Researcher: The target is phosphoribosyl-ATP pyrophosphatase from Pseudomonadota: MSELDELQQLIESKKDSDPSLSYTAKLFSQGIEEIQKKFGEESIELIIASNQDNKKNVINESADVLYHLLVLLSEKSVTLKEVISELERRSGMSGLEEKASRNK

The starting design is a minibinder of 73 residues: SEEERRKKELVKSNVEYAMKRLRELKEEGVDVRRIAAALKEFFVDLAEGLGQMETLEEVMREFEEELERLVNQ

Where do they meet?

Modeller: On a helical stretch of the target from Glu33 to Gln52, where hydrophobic Ile44, Ile47 and Ile48 lie among charged and polar residues. The binder's first two helices cover it. Every structure and outcome here is a model's prediction, with no experiment behind it.

Researcher: The first variant changes binder isoleucine 35 to phenylalanine. In the second helix, Ile35 rests against target Ile48 and Asn51. What happens?

Modeller: Predicted affinity is lower, and the binder has no reliable placement. The ring may be too bulky for this spot, but there are no dependable contacts to confirm that.

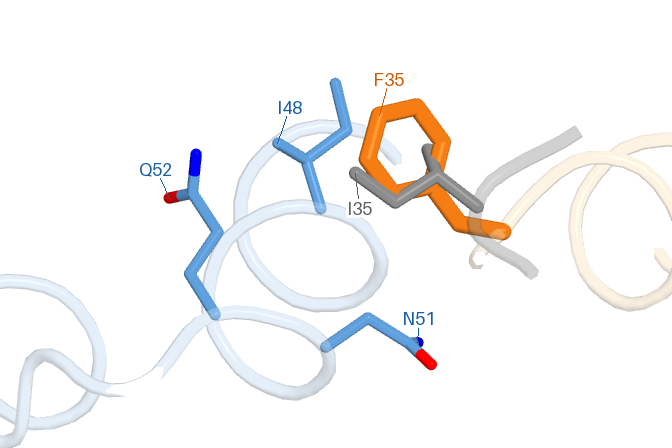
Isoleucine 35 to phenylalanine near target Ile48, Asn51 and Gln52, with the old side chain gray, the new one orange and target residues blue. Only one of the repeated predictions is pictured each time, with dashes for its possible hydrogen bonds; the text goes by what most predictions agree on, which may be fewer bonds.

Researcher: What about arginine 6 to threonine, leucine 10 to phenylalanine and leucine 39 to lysine? Arg6 forms a salt bridge with target Glu33, Leu10 touches target Gln36, and Leu39 meets target Ile44 and Ile47.

Modeller: The predicted effect is strongly negative, leaving the binding mode uncertain. Removing a salt bridge and putting a charge against two isoleucines could both be costly, though the edits can't be separated.

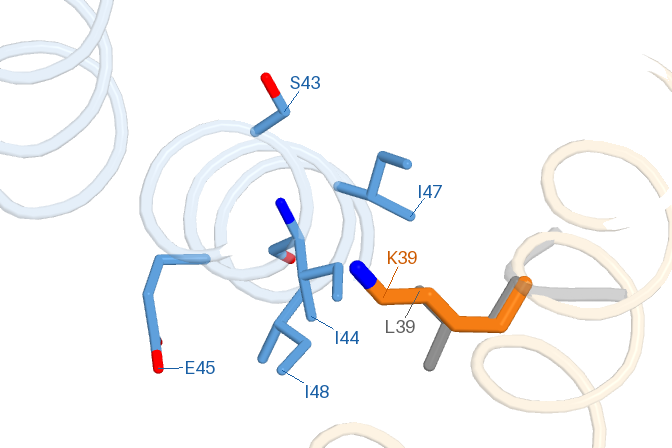
Leucine 39 to lysine, laid onto the earlier design's pose, with target Ser43, Ile44, Glu45, Ile47 and Ile48.

Researcher: And tyrosine 17 to histidine? On the first helix, Tyr17 lies against target Glu41, Ile44 and Glu45, and hydrogen-bonds to Glu45.

Modeller: That lowers predicted affinity. His17 keeps the hydrogen bond and the contacts with Glu41 and Ile44, but no longer packs against Glu45. Elsewhere, binder Arg6 loses its salt bridge, and binder Glu2 its unfavorable closeness to target Glu33. The smaller ring probably covers the site less well.

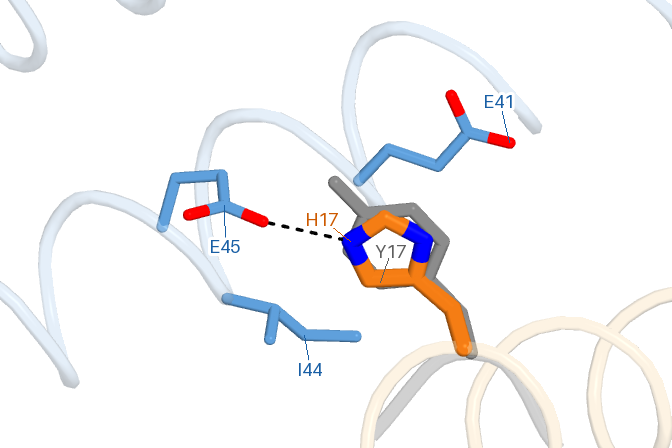
Tyrosine 17 to histidine beside target Glu41, Ile44 and Glu45.

Researcher: Take lysine 8 to arginine with asparagine 14 to glutamine. Lys8 has no lasting contact with the target, while Asn14 touches target Ile44.

Modeller: Predicted affinity is higher, making this the best design so far. Gln14 lies against target Gly40 and Ile44 and hydrogen-bonds to the backbone of target Lys37 and Glu41. Its extra methylene plausibly lets the amide reach the main chain. Arg8 stays off the interface, but a contribution from it can't be excluded.

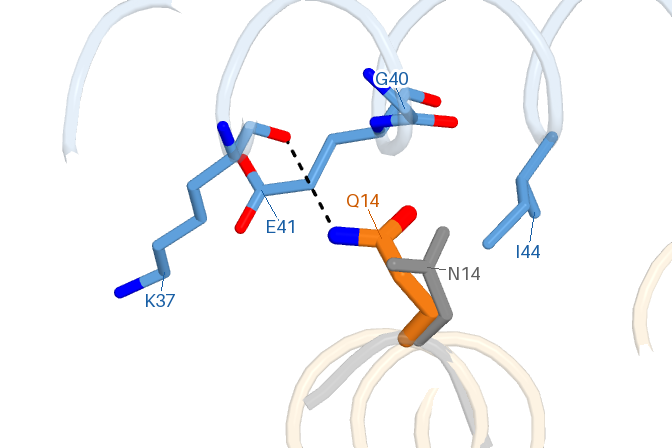
Asparagine 14 to glutamine with target Lys37, Gly40, Glu41 and Ile44.

Researcher: On that design, how about leucine 10 to glutamine, tyrosine 17 to asparagine and valine 30 to phenylalanine? Leu10 meets target Gln36, Tyr17 spans target Glu41, Ile44 and Glu45, and Val30, in a loop, grazes target Gln52.

Modeller: Predicted affinity is much lower, and no trustworthy arrangement emerges. Replacing two packing side chains with polar amides may strip away too much contact, and the new loop ring could also matter.

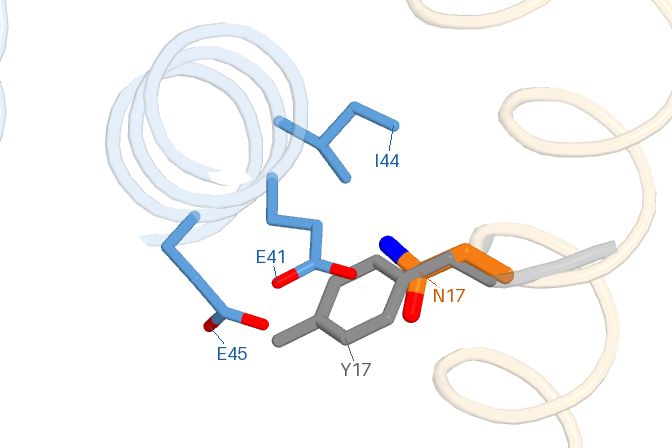
Tyrosine 17 to asparagine near target Glu41, Ile44 and Glu45.

Researcher: What does alanine 38 to serine do? Ala38, on the second helix, only brushes target Ile47 and Asn51.

Modeller: Predicted affinity is essentially unchanged, so the edit isn't kept. Ser38 hydrogen-bonds to Asn51, but that bond may only repay the cost of taking both groups away from water.

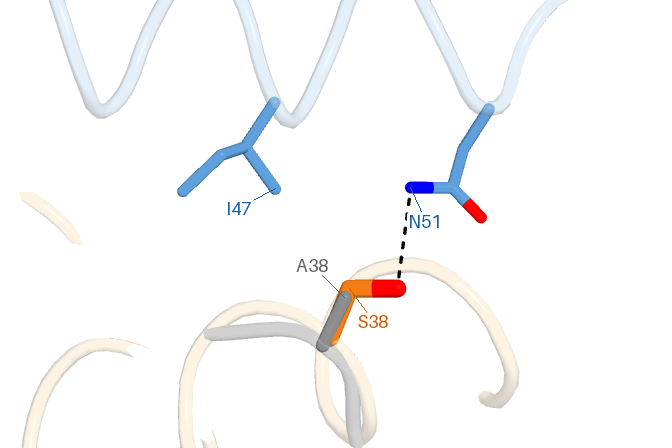
Alanine 38 to serine beside target Ile47 and Asn51.

Researcher: Suppose alanine 38 to serine comes with lysine 12 to arginine and phenylalanine 43 to leucine. Ala38 has those same faint contacts, and neither Lys12 nor Phe43 consistently reaches the target.

Modeller: The predicted effect is positive, and all three edits enter the best design so far. Ser38 again bonds to target Asn51, while binder Gln14 loses contact with target Ile44. Arg12 and Leu43 remain off the interface. Since serine alone is neutral, the gain presumably involves one or both of them, in a way the contacts don't explain.

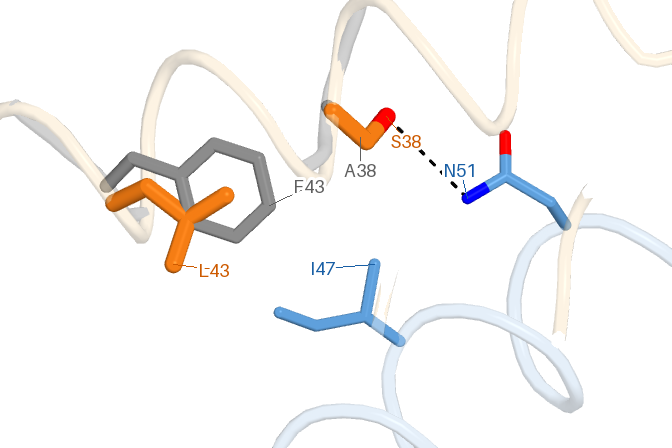
Alanine 38 to serine and phenylalanine 43 to leucine, with target Ile47 and Asn51.

Researcher: Next is leucine 25 to phenylalanine. Leu25 sits on the first helix, against target Ile48.

Modeller: The variant has lower predicted affinity. Phe25 still meets Ile48 and also reaches target Gln52, so touching more residues isn't enough. A rigid ring may fit this edge less comfortably than leucine.

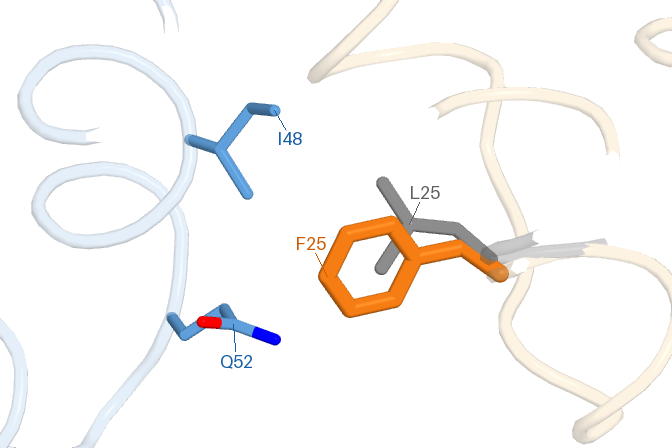
Leucine 25 to phenylalanine near target Ile48 and Gln52.

Researcher: And leucine 10 to methionine, valine 30 to leucine and leucine 39 to phenylalanine? The originals touch target Gln36, Gln52 lightly, and Ile44 with Ile47, respectively.

Modeller: Predicted affinity falls steeply. Met10 adds target Lys37, Leu30 still just grazes Gln52, and Phe39 adds target Ile48. However, binder Ile35 loses Ile48, and binder Ser38 loses its hydrogen bond. The ring may be displacing its neighbors, though it isn't tested alone.

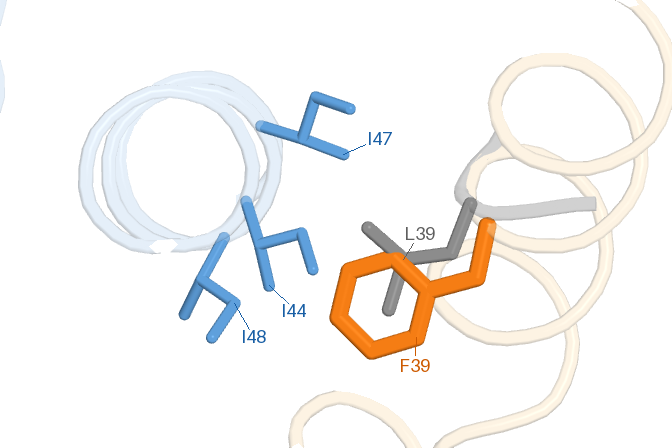
Leucine 39 to phenylalanine with target Ile44, Ile47 and Ile48.

Researcher: What about binder aspartate 45 to alanine? Asp45 is in the second helix and makes no persistent contact with the target.

Modeller: Here predicted affinity is higher, and the variant becomes the best design so far. Ala45 doesn't engage the target either, so contacts offer no explanation. Alanine favors a helix more than aspartate does, and removing a negative charge may suit a glutamate-rich site.

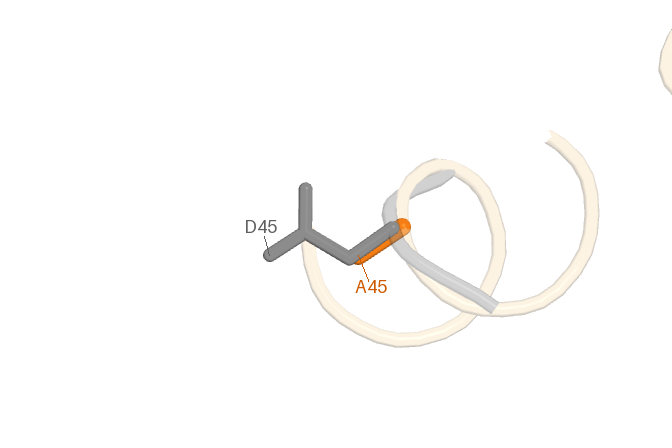
Aspartate 45 to alanine, with no target residue close enough to be drawn.

Researcher: And valine 59 to alanine? Val59 belongs to the third helix, outside the interface.

Modeller: The predicted effect is about neutral, and valine stays. Ala59 also has no regular target partner, and the binder seems to tolerate the smaller side chain.

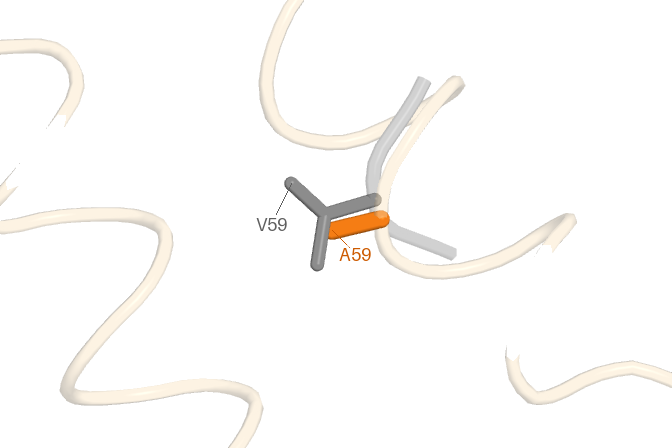
Valine 59 to alanine, with no target residue near enough to show.

Researcher: How does tyrosine 17 to isoleucine fare? Tyr17 still covers target Glu41, Ile44 and Glu45, with its hydrogen bond to Glu45.

Modeller: Predicted affinity is far lower. Ile17 touches target Lys37, Glu41 and Ile44, but loses Glu45 entirely. Taken with histidine, this suggests the position needs both the reach of tyrosine's ring and its polar tip.

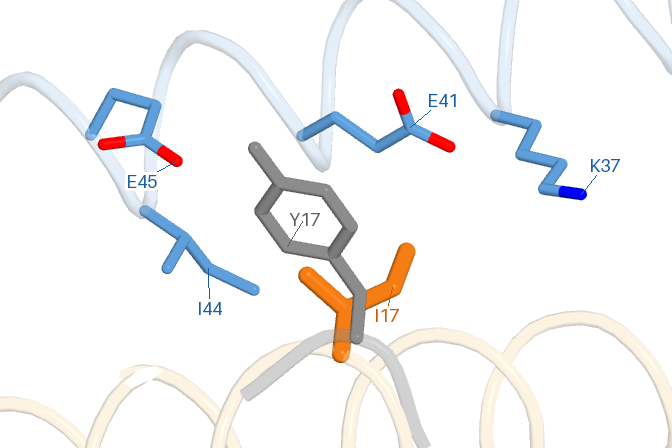
Tyrosine 17 to isoleucine with target Lys37, Glu41, Ile44 and Glu45.

Researcher: Consider arginine 21 to leucine, arginine 34 to lysine and phenylalanine 42 to leucine. Arg21 lies along target Glu45 and Ile48, forming a salt bridge with Glu45. Arg34 skims target Asn51, and Phe42 covers target Ser43, Ile44 and Ile47.

Modeller: Together they have a large negative predicted effect. Leu21 retains only Ile48, Lys34 still skims Asn51, Leu42 loses Ser43, and binder Ser38 loses its hydrogen bond. The missing salt bridge is a plausible cause, alongside the smaller side chain at 42.

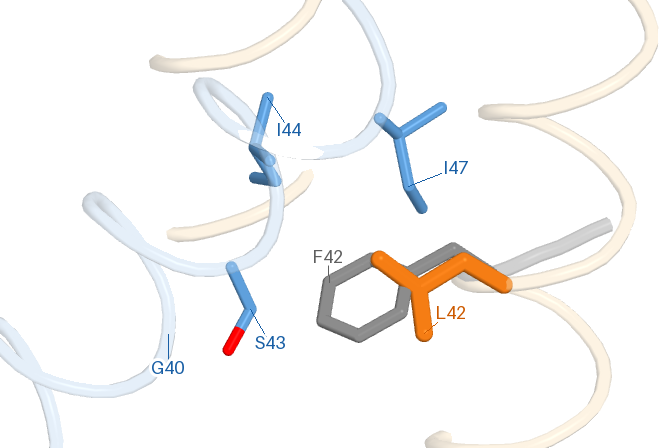
Phenylalanine 42 to leucine with target Gly40, Ser43, Ile44 and Ile47.

Researcher: What if phenylalanine 42 to leucine joins leucine 10 to valine and serine 38 to lysine? Phe42 has those same partners, Leu10 now touches target Gln36 and Lys37, and Ser38 bonds to target Asn51.

Modeller: This variant's predicted affinity is much lower. Val10 meets target Glu33 and Lys37, and Lys38 trades the hydrogen bond for contact with target Ile47. Leu42 keeps all three partners. A charged residue beside isoleucine may be unfavorable, and both smaller side chains may pack less fully.

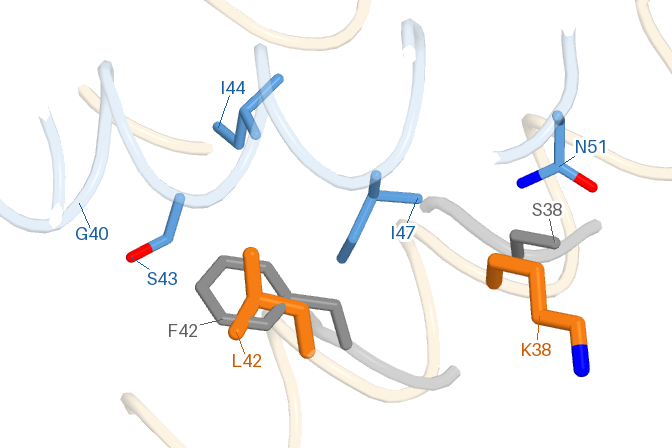
Phenylalanine 42 to leucine and serine 38 to lysine, with target Gly40, Ser43, Ile44, Ile47 and Asn51.

Researcher: And tyrosine 17 to arginine, arginine 21 to methionine and arginine 34 to lysine? Tyr17 and Arg21 both bond to target Glu45 and pack beside it, while Arg34 just reaches target Asn51.

Modeller: The predicted effect is severely negative, with no dependable position for the binder. Both of Glu45's partners change at once, and an arginine at 17 apparently can't make up for the combined edits.

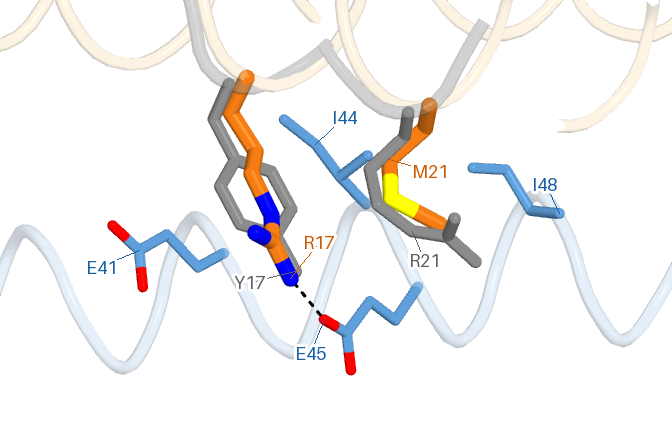
Tyrosine 17 to arginine and arginine 21 to methionine, with target Glu41, Ile44, Glu45 and Ile48.

Researcher: What about leucine 39 to valine alone? Leu39 contacts target Ile44 and Ile47.

Modeller: Predicted affinity goes down. Val39 holds Ile44 but loses Ile47, probably because it is too short to bridge the pair.

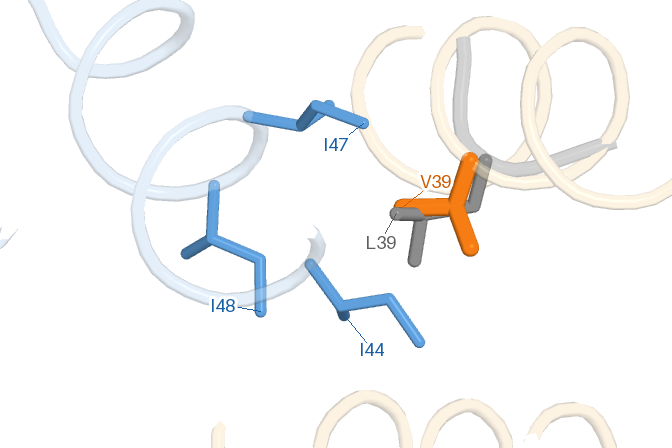
Leucine 39 to valine near target Ile44, Ile47 and Ile48.

Researcher: And serine 38 to alanine, phenylalanine 42 to leucine and valine 59 to isoleucine? Ser38 bonds to target Asn51, Phe42 covers target Ser43, Ile44 and Ile47, and Val59 has no target partner.

Modeller: The predicted effect is negative. Ala38 only brushes Ile47, Leu42 keeps Ile47 alone, and Ile59 stays off the interface. Reduced packing at 42 is a likely contributor: every variant with leucine there fares worse, although none isolates it.

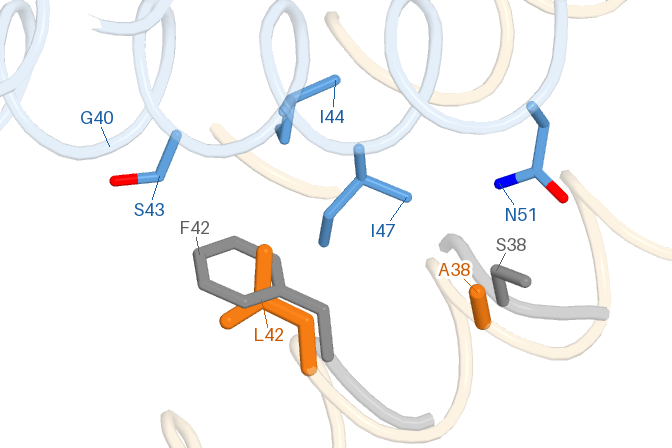
Phenylalanine 42 to leucine and serine 38 to alanine, with target Gly40, Ser43, Ile44, Ile47 and Asn51.

Researcher: Which design is best overall?

Modeller: The one carrying Arg8, Arg12, Gln14, Ser38, Leu43 and Ala45. Its interface is confidently modelled, and its predicted affinity is far higher than at the start. Its sequence is: SEEERRKRELVRSQVEYAMKRLRELKEEGVDVRRIAASLKEFLVALAEGLGQMETLEEVMREFEEELERLVNQ

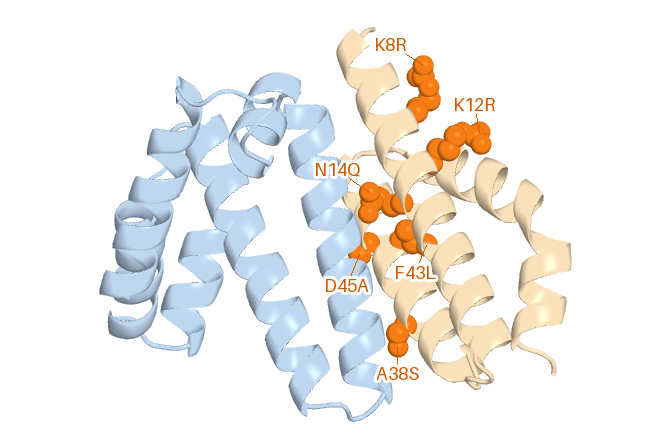
The whole final complex, target pale blue and binder pale orange, with side chains that differ from the start as orange spheres.

Researcher: So what does this target want from a binder?

Modeller: The predictions favor well-fitted hydrophobic cover for target Ile44, Ile47 and Ile48, from binder Leu25, Ile35, Leu39 and probably Phe42. Around that, they favor binder Tyr17 for packing and hydrogen bonding to target Glu45, and Gln14 for reaching the target backbone. Binder Arg21 and Arg6 pair with target Glu45 and Glu33, and binder Leu10 packs against target Gln36 and Lys37, though the evidence for these, as for Gln14 and Phe42, comes from combined edits. Serine suits binder position 38 but adds little alone, and alanine is preferred to aspartate at binder position 45, outside the contact surface.

They disfavor phenylalanine at binder positions 25 and 35, shortening Leu39 and replacing Tyr17. Less certainly, they argue against extra bulk at 39, lysine beside the target's isoleucines and giving up either salt bridge.